# Substitutions in a minibinder against a ketosteroid isomerase-like protein

The target was a ketosteroid isomerase-like protein from *Rubrobacter radiotolerans*.

Target sequence: MNRLDLYGGGRMTEESMRPTPRSAIVAWWQAMQEKDVDAIERMTLDDYISSEGPGGRTLGKHEFMEEARLFLGAAEIEDWSVSGLEVRTHGDVAVCSYVWDEQGSQGSEEFDFGGVATDVLVFEGGRWRHQAHHVSTFG

Starting binder: SKNSLIGYLRYYWMEAVRIARKMGIESEEDLIKLFPAVFKLLKKLDAEGLKNLSPEEMRKYLEEAVKDFKKELEAQ

Computed backbone of the complex, before any changes:
């Protein structure tokens, strides 16, 4: 990185303002931590699908939003991380794989979850919106 | 940690919510109160070493927990 890049702080600011799949994933986790259900709804496409084990369950957007509202009403996400992010972009579609961790509480009970996720994002209306989410939990 | 049921808390809580709705518990306020009940169940099962339950066996534990929860609601 040369000297111009360091003095071009505006260039880094513009890059951080550009919508990317990474920024959409970060915004998702921030919205969950902040309990911003309206933001989560705006970030998801109408044909959103969420899938998870161990029993093999899939949810459409309506049921997913109900689940999110119930979870966020019951629990606090106190800390989280996304690491190992891999992005494969094909036009307006991005497939993202990452490791996640979250720590939180419900009342006096603490939890510490971790796992791997695959998210499918679609660039639409000037932003990356979530189309699909699959999660596997470590354990 | 490996073999921890708590890692599946969201999944099992939502399974419990589905069971609860079939038993007539439908308000969001009441369904939110299921979260600590499911959390307690999974911690108990982890402590007892019951980590390889089939989906059907786990469903039976969830049904029992929801039935107990319903009785508590009706007693209030």

All structures and outcomes below were computed by prediction, and none was measured.

## Trial 1

Ser1Gln/Asn3Ser altered the binder's N-terminal loop, where Ser1 grazed target Phe138 and Gly139, and Asn3 grazed Gly139. The variant was expected to bind about as well as the starting design, which remained the parent. Gln1 found no lasting partner, Ser3 still brushed target Gly139, and binder Ser4 settled against it. These peripheral side chains probably contributed little.

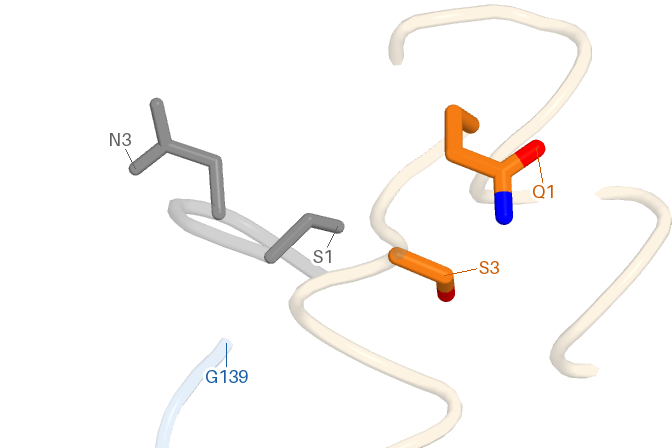
Ser1Gln/Asn3Ser near target Gly139, with the old binder overlaid on the new pose, old side chains in gray, new ones in orange and target residues in blue. In every panel, a dashed line is a polar contact in that particular model; the text goes by what most predictions agree on, which may be fewer bonds.

## Trial 2

Arg10Phe/Met14His/Glu28Phe spanned the first two helices. Arg10 had lain against target Phe71 and formed a salt bridge with Glu102, Met14 had touched target Glu67 and Leu70, and Glu28 had met target Leu70 and paired with Arg69. This design was expected to be a much weaker binder and was discarded. It could not be placed reliably on the target. Phenylalanine cannot form salt bridges, a plausible cost at both 10 and 28.

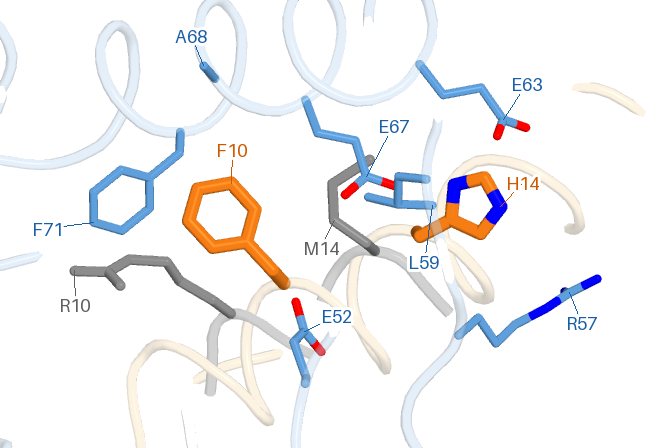
Arg10Phe/Met14His with target residues including Arg57, Glu67 and Phe71.

## Trial 3

In Met14Phe/Arg21Asp/Leu31Phe, the outgoing residues were Met14, against target Glu67 and Leu70; Arg21, paired with target Glu66; and Leu31, just reaching target Leu70. A far weaker binder was predicted, so the parent stood. The binding geometry was too uncertain to read. Aspartate could have been repelled by target Glu66, and either new ring could have crowded the surface around Leu70.

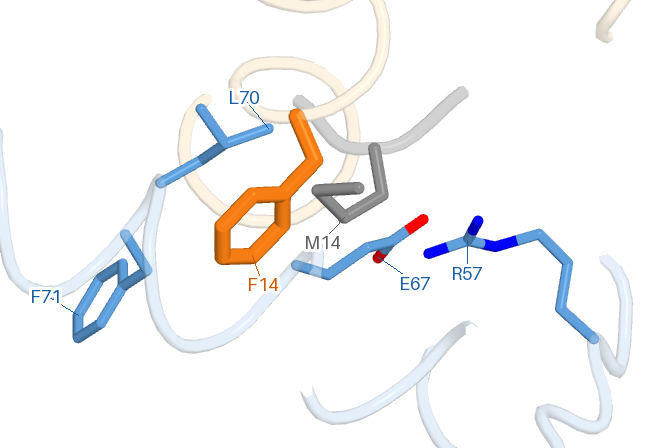
Met14Phe with target Arg57, Glu67, Leu70 and Phe71.

## Trial 4

Arg10Ile/Tyr12Met/Glu15Asp fell within helix 1. Arg10 had contacted target Phe71 and Glu102, Tyr12 had rested on target Pro54, and Glu15 had formed a salt bridge with target Arg57. The result was expected to be a weaker binder and was set aside. No trustworthy complex emerged. Possible costs included the charge lost at 10, the ring lost at 12 and aspartate's shorter reach at 15.

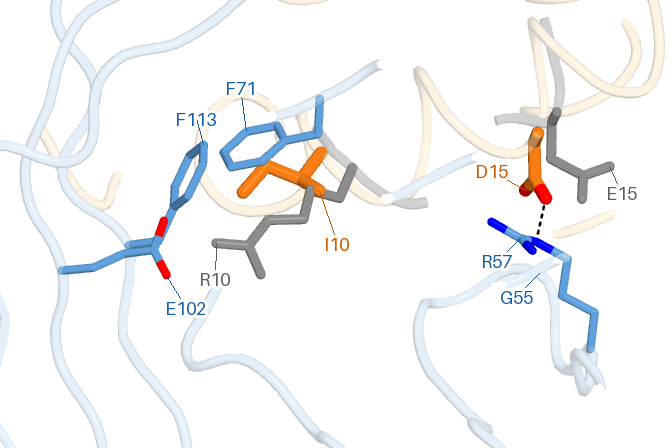
Arg10Ile/Glu15Asp with target residues including Arg57, Phe71 and Glu102.

## Trial 5

Tyr12Val changed only the helix 1 residue resting on target Pro54. The prediction was for a weaker binder, and the parent was kept. The model could not settle on a dependable placement. Aromatic rings stack well against proline, and valine, which is small and less suited to helices, probably could not replace that contact.

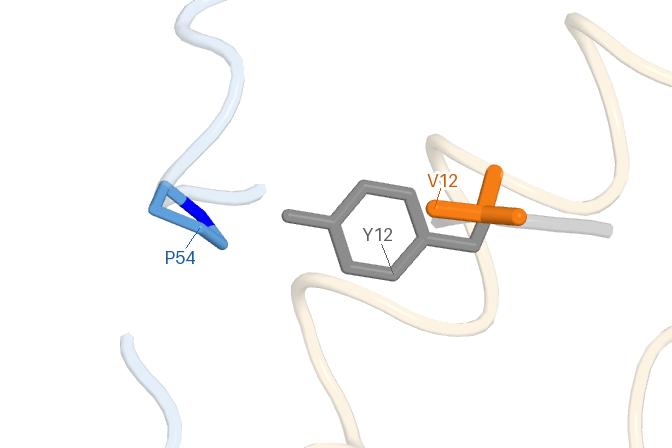
Tyr12Val beside target Pro54.

## Trial 6

Trp13Tyr reduced the size of a helix 1 ring that had lain against target Leu70, Phe71 and Ala74. This variant was expected to be a much stronger binder and became the parent. Tyr13 kept only the contact with target Leu70. Meanwhile, binder Leu9 gained target Phe111, and binder Met14 shifted from target Leu70 to Phe71. The smaller ring may have let the helix seat better, although the contacts did not fully explain so large a gain.

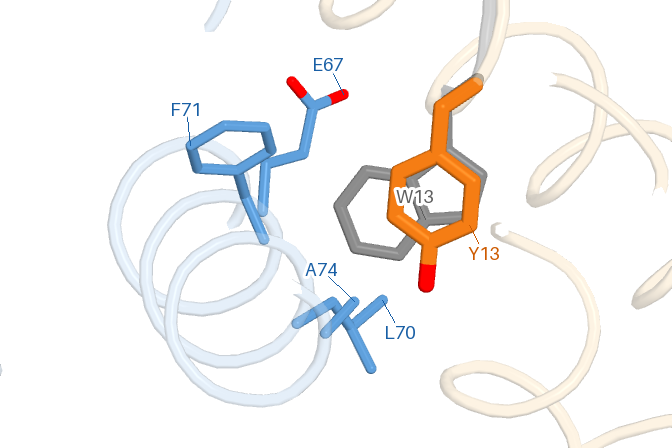
Trp13Tyr with target Glu67, Leu70, Phe71 and Ala74.

## Trial 7

Val17Ile/Leu31Tyr enlarged residues in helices 1 and 2 that both touched target Leu70. Compared with the new parent, the design was expected to be a weaker binder, and it was dropped. Both replacements still met target Leu70, and binder Tyr13 gained target Phe71, but binder Ile32 lost its hold on Leu70. The added bulk may have disturbed an already snug hydrophobic cluster.

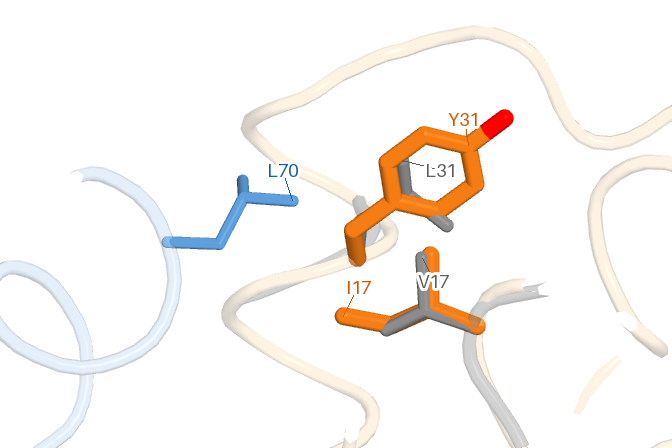
Val17Ile/Leu31Tyr around target Leu70.

## Trial 8

Arg18Lys replaced a helix 1 arginine lying against the like-charged target Arg57. Predicted binding was essentially unchanged, and the parent stayed. Lys18 no longer leaned on target Arg57, but its positive charge remained nearby. The electrostatics were probably much the same, and the lost contact apparently mattered little.

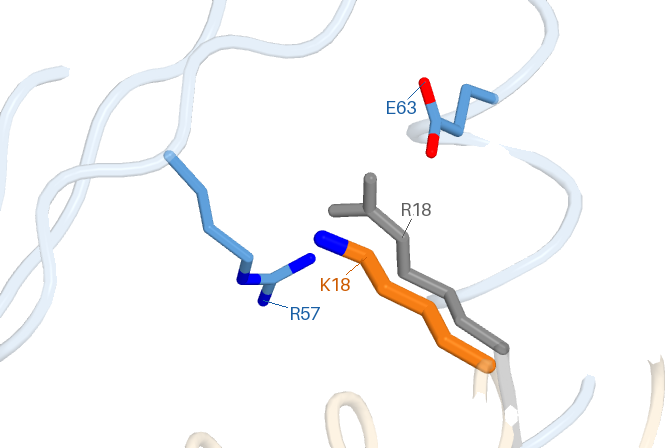
Arg18Lys with target Arg57 and Glu63.

## Trial 9

Lys2Pro/Gly7Ser/Arg21Met involved the N-terminal loop and helix 1. Lys2 had brushed target Gly139, Gly7 had skimmed target Phe113 and Thr137, and Arg21 had paired with target Glu66. The model pointed to a much weaker binder, which was not retained. Pro2 and Met21 had no stable partners, Ser7 made only glancing contacts, and binder Phe35 lost target Phe111. Removing the salt bridge was a plausible cause, though it was not tested alone.

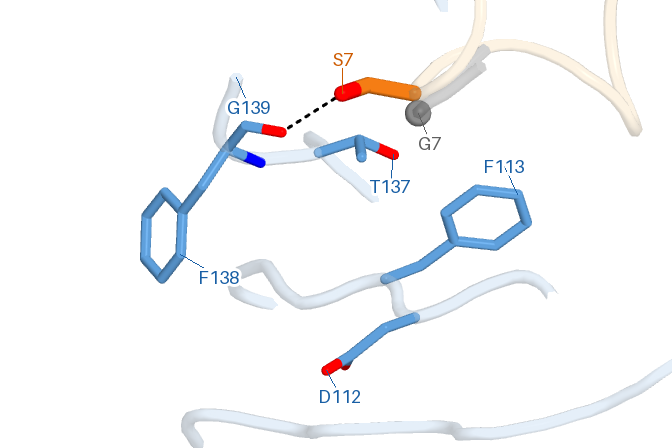
Gly7Ser with target Asp112, Phe113, Thr137, Phe138 and Gly139.

## Trial 10

Gly7Tyr/Tyr11Pro changed helix 1, where Gly7 had sat near target Phe113 and Thr137. Tyr11 had covered target Glu52 through Gly55 and Arg57, hydrogen bonding to the Gly55 backbone and, through its own backbone, to Arg57. Expected to be a far weaker binder, the variant was abandoned. Tyr7 reached target Thr137, Phe138 and Gly139, but Pro11 kept only target Gly53 and Pro54, and binder Glu15 lost its salt bridge to target Arg57. Proline removed the hydrogen bonds and probably distorted the helix.

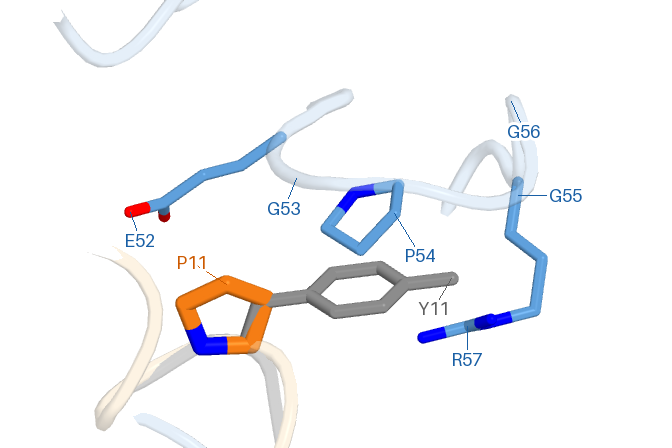
Tyr11Pro beside target Glu52 through Arg57.

## Trial 11

Ile6Phe/Met14Leu exchanged hydrophobic residues in helix 1. Ile6 had lightly touched target Phe111 and Phe113, while Met14 had lain against target Glu67 and Phe71. This pair was expected to give a weaker binder and went no further. Phe6 engaged target Phe113, but Leu14 kept only target Glu67. Binder Tyr11 also lost packing against target Gly55, and binder Phe35 lost target Phe111. Either the larger ring or the branched leucine may have nudged the helices out of position.

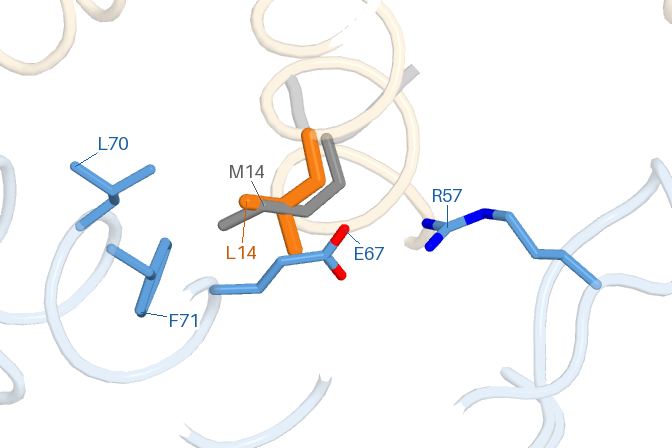
Met14Leu with target Arg57, Glu67, Leu70 and Phe71.

## Trial 12

Tyr8Val/Arg10Lys/Pro36Asp came next. In helix 1, Tyr8 had touched target Pro54 and Thr137, and Arg10 had lain on target Phe71 and Phe113 while pairing with Glu102. Pro36 in helix 2 had met target Gln106. The outcome was a design expected to be a much weaker binder, leaving the parent in place.

Val8 lost target Pro54, Lys10 kept both rings but lost the salt bridge, and Asp36 only grazed target Gln106. Binder Tyr11 traded its hydrogen bond to target Gly55 for one to Val135, and binder Leu9 lost target Phe111, while binder Lys2 gained target Asp112. Helix 1 seemed to have shifted, and positive charge alone may not have been enough at 10.

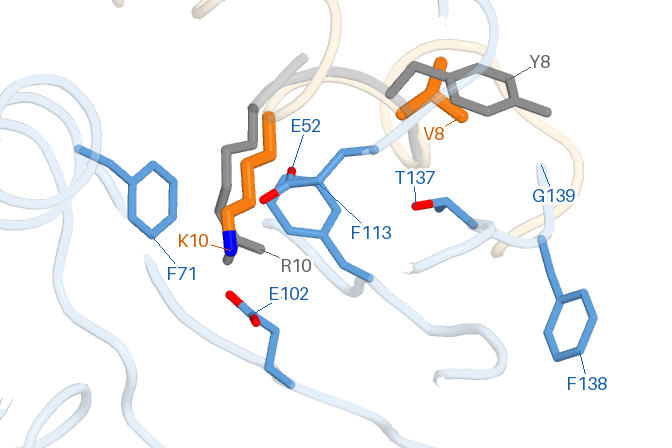
Tyr8Val/Arg10Lys with target residues including Phe71, Glu102, Phe113 and Thr137.

## Trial 13

Gly7Ala/Phe39Leu replaced the helix 1 glycine near target Phe113 and Thr137 and a helix 2 ring lying on target Glu109 and Phe111. A stronger binder was expected, and both substitutions were carried forward. The Ala7 backbone hydrogen bonded to target Thr137, Leu39 kept the old ring's partners, and binder Lys43 gained a hydrogen bond to the backbone of target Glu110. Binder Met14 moved from target Phe71 to Leu70, and binder Tyr8 and Tyr11 lost target Thr137 and Glu52, respectively. Alanine may have steadied helix 1, or leucine may have let helix 2 approach more closely.

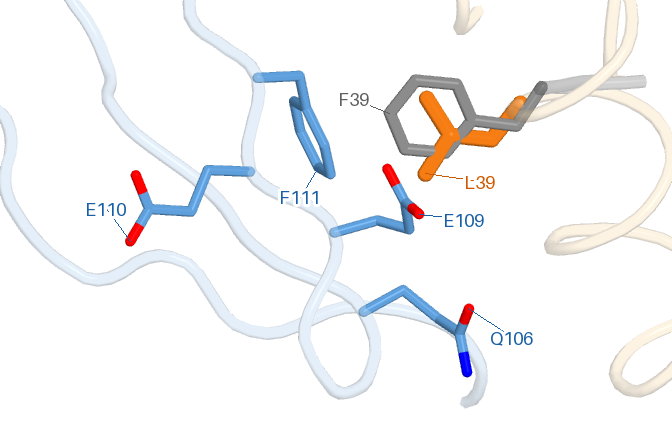
Phe39Leu with target Gln106, Glu109, Glu110 and Phe111.

## Trial 14

Lys2Arg/Tyr8Asn/Met14Gly altered the N-terminal loop and helix 1. Lys2 had paired with target Asp112, Tyr8 had rested on target Pro54, and Met14 had contacted target Arg57, Glu67 and Leu70. The combination was expected to be a stronger binder and replaced the parent.

Arg2 lost the salt bridge and merely brushed target Gly139. Asn8 kept target Pro54 and hydrogen bonded to Thr137, as binder Ala7 lost its own bond there. Gly14 made little contact, but binder Tyr11 and Glu15 regained a backbone hydrogen bond and a salt bridge, respectively, with target Arg57, and binder Glu28 met target Arg69. Removing methionine may have made room for target Arg57, though no substitution could be credited individually.

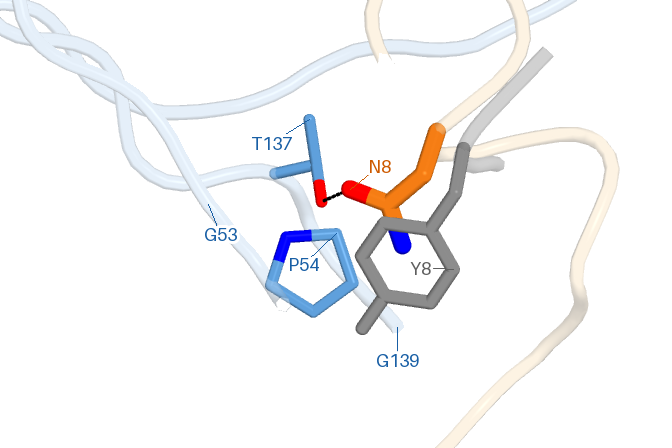
Tyr8Asn with target Gly53, Pro54, Thr137 and Gly139.

## Trial 15

Ala7Asn/Arg21Asp/Lys43Asn affected both interface helices. Ala7 had skimmed target Phe113 and Thr137 through Gly139, Arg21 had paired with target Glu66, and Lys43 had bonded to target Glu109 and the Glu110 backbone. The design was expected to be a weaker binder than its parent and was not kept. Asn7 hydrogen bonded to the backbones of target Gly114 and Phe138, and binder Arg2 paired with target Asp112. However, Asp21 had no steady partner and Asn43 scarcely reached target Glu109. Losing positive charges opposite these glutamates probably outweighed the gains.

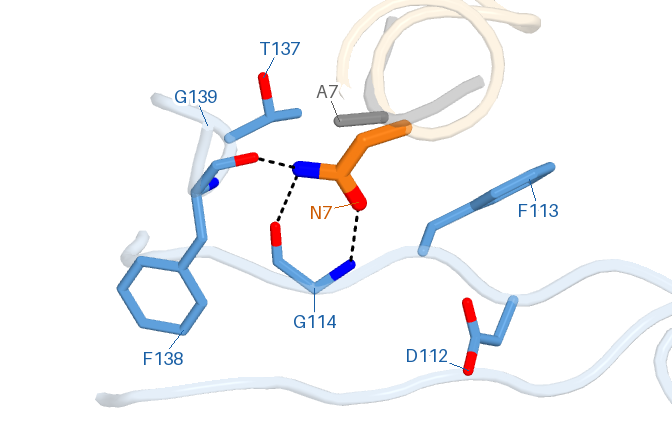
Ala7Asn with target residues including Phe113, Gly114, Thr137 and Phe138.

## Trial 16

Ile6Glu/Ala7Asn/Phe35Tyr made three positions more polar. In helix 1, Ile6 had brushed target Phe111 through Phe113, and Ala7 had bordered target Phe113 and the C-terminus. Phe35 in helix 2 had nestled among target Phe71, Ala74, Ala75, Gln106 and Phe111. Predicted to be a much weaker binder, this variant was rejected.

Glu6 lay on target Phe113, and Asn7 again bonded to the target backbone. Tyr35, Leu9 and Leu39 of the binder all lost target Phe111, and binder Tyr11 lost its backbone bond to target Arg57. The added hydroxyl, or the new acid near target Asp112, may have disrupted the hydrophobic patch.

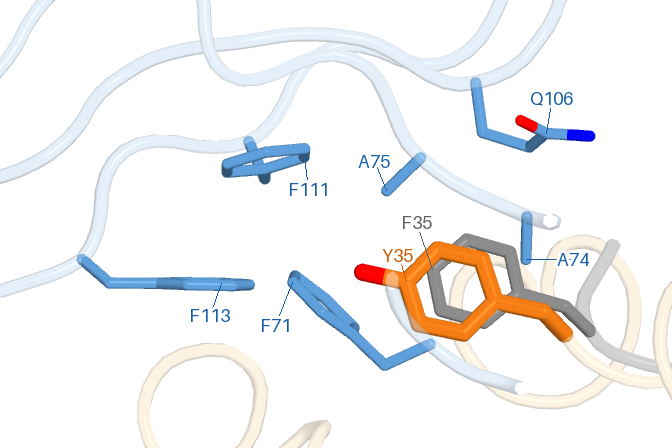
Phe35Tyr with target Phe71, Ala74, Ala75, Gln106, Phe111 and Phe113.

## What the predictions favored

The best design came from trial 14 and carried Lys2Arg/Gly7Ala/Tyr8Asn/Trp13Tyr/Met14Gly/Phe39Leu. It was expected to be a much stronger binder than the starting design, and its interface was modelled with confidence.

Final binder: SRNSLIANLRYYYGEAVRIARKMGIESEEDLIKLFPAVLKLLKKLDAEGLKNLSPEEMRKYLEEAVKDFKKELEAQ

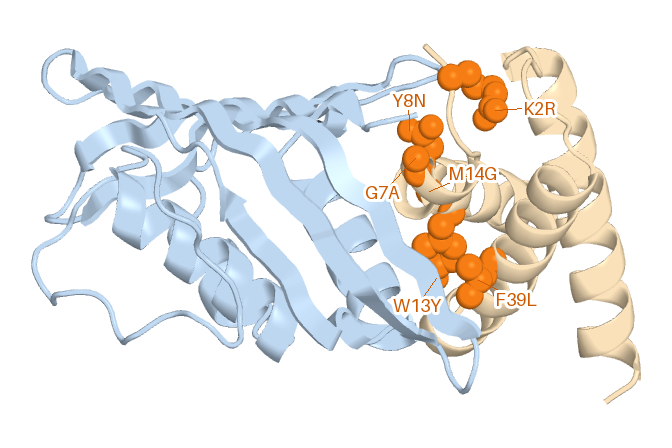
The final complex, with the target in pale blue, the binder in pale orange and side chains that differ from the start as orange spheres.

The predictions favored moderately sized side chains on the target's hydrophobic surface. Binder Tyr13, Val17, Leu31 and Ile32 surrounded target Leu70, with tyrosine clearly preferred to tryptophan at 13. Binder Leu9, Phe35 and Leu39 covered target Phe111. At the target loop around Pro54, the favored binder residues were Tyr11, Tyr12 and Asn8, the last also bonding to target Thr137. Small residues at binder positions 7 and 14 accompanied gains.

Long, complementary charged side chains completed the interface: binder Arg10, Arg21 and Lys43 faced target Glu102, Glu66 and Glu109, and binder Glu15 faced target Arg57. Binder positions 1, 3 and 18 tolerated the changes tried.

The predictions disfavored breaking those salt bridges, adding bulk around target Leu70, adding polarity near target Phe111, and placing proline at binder position 11 or valine at 12. Only the effects at 12, 13 and 18 were isolated; the other preferences were inferred from combined substitutions and modelled contacts.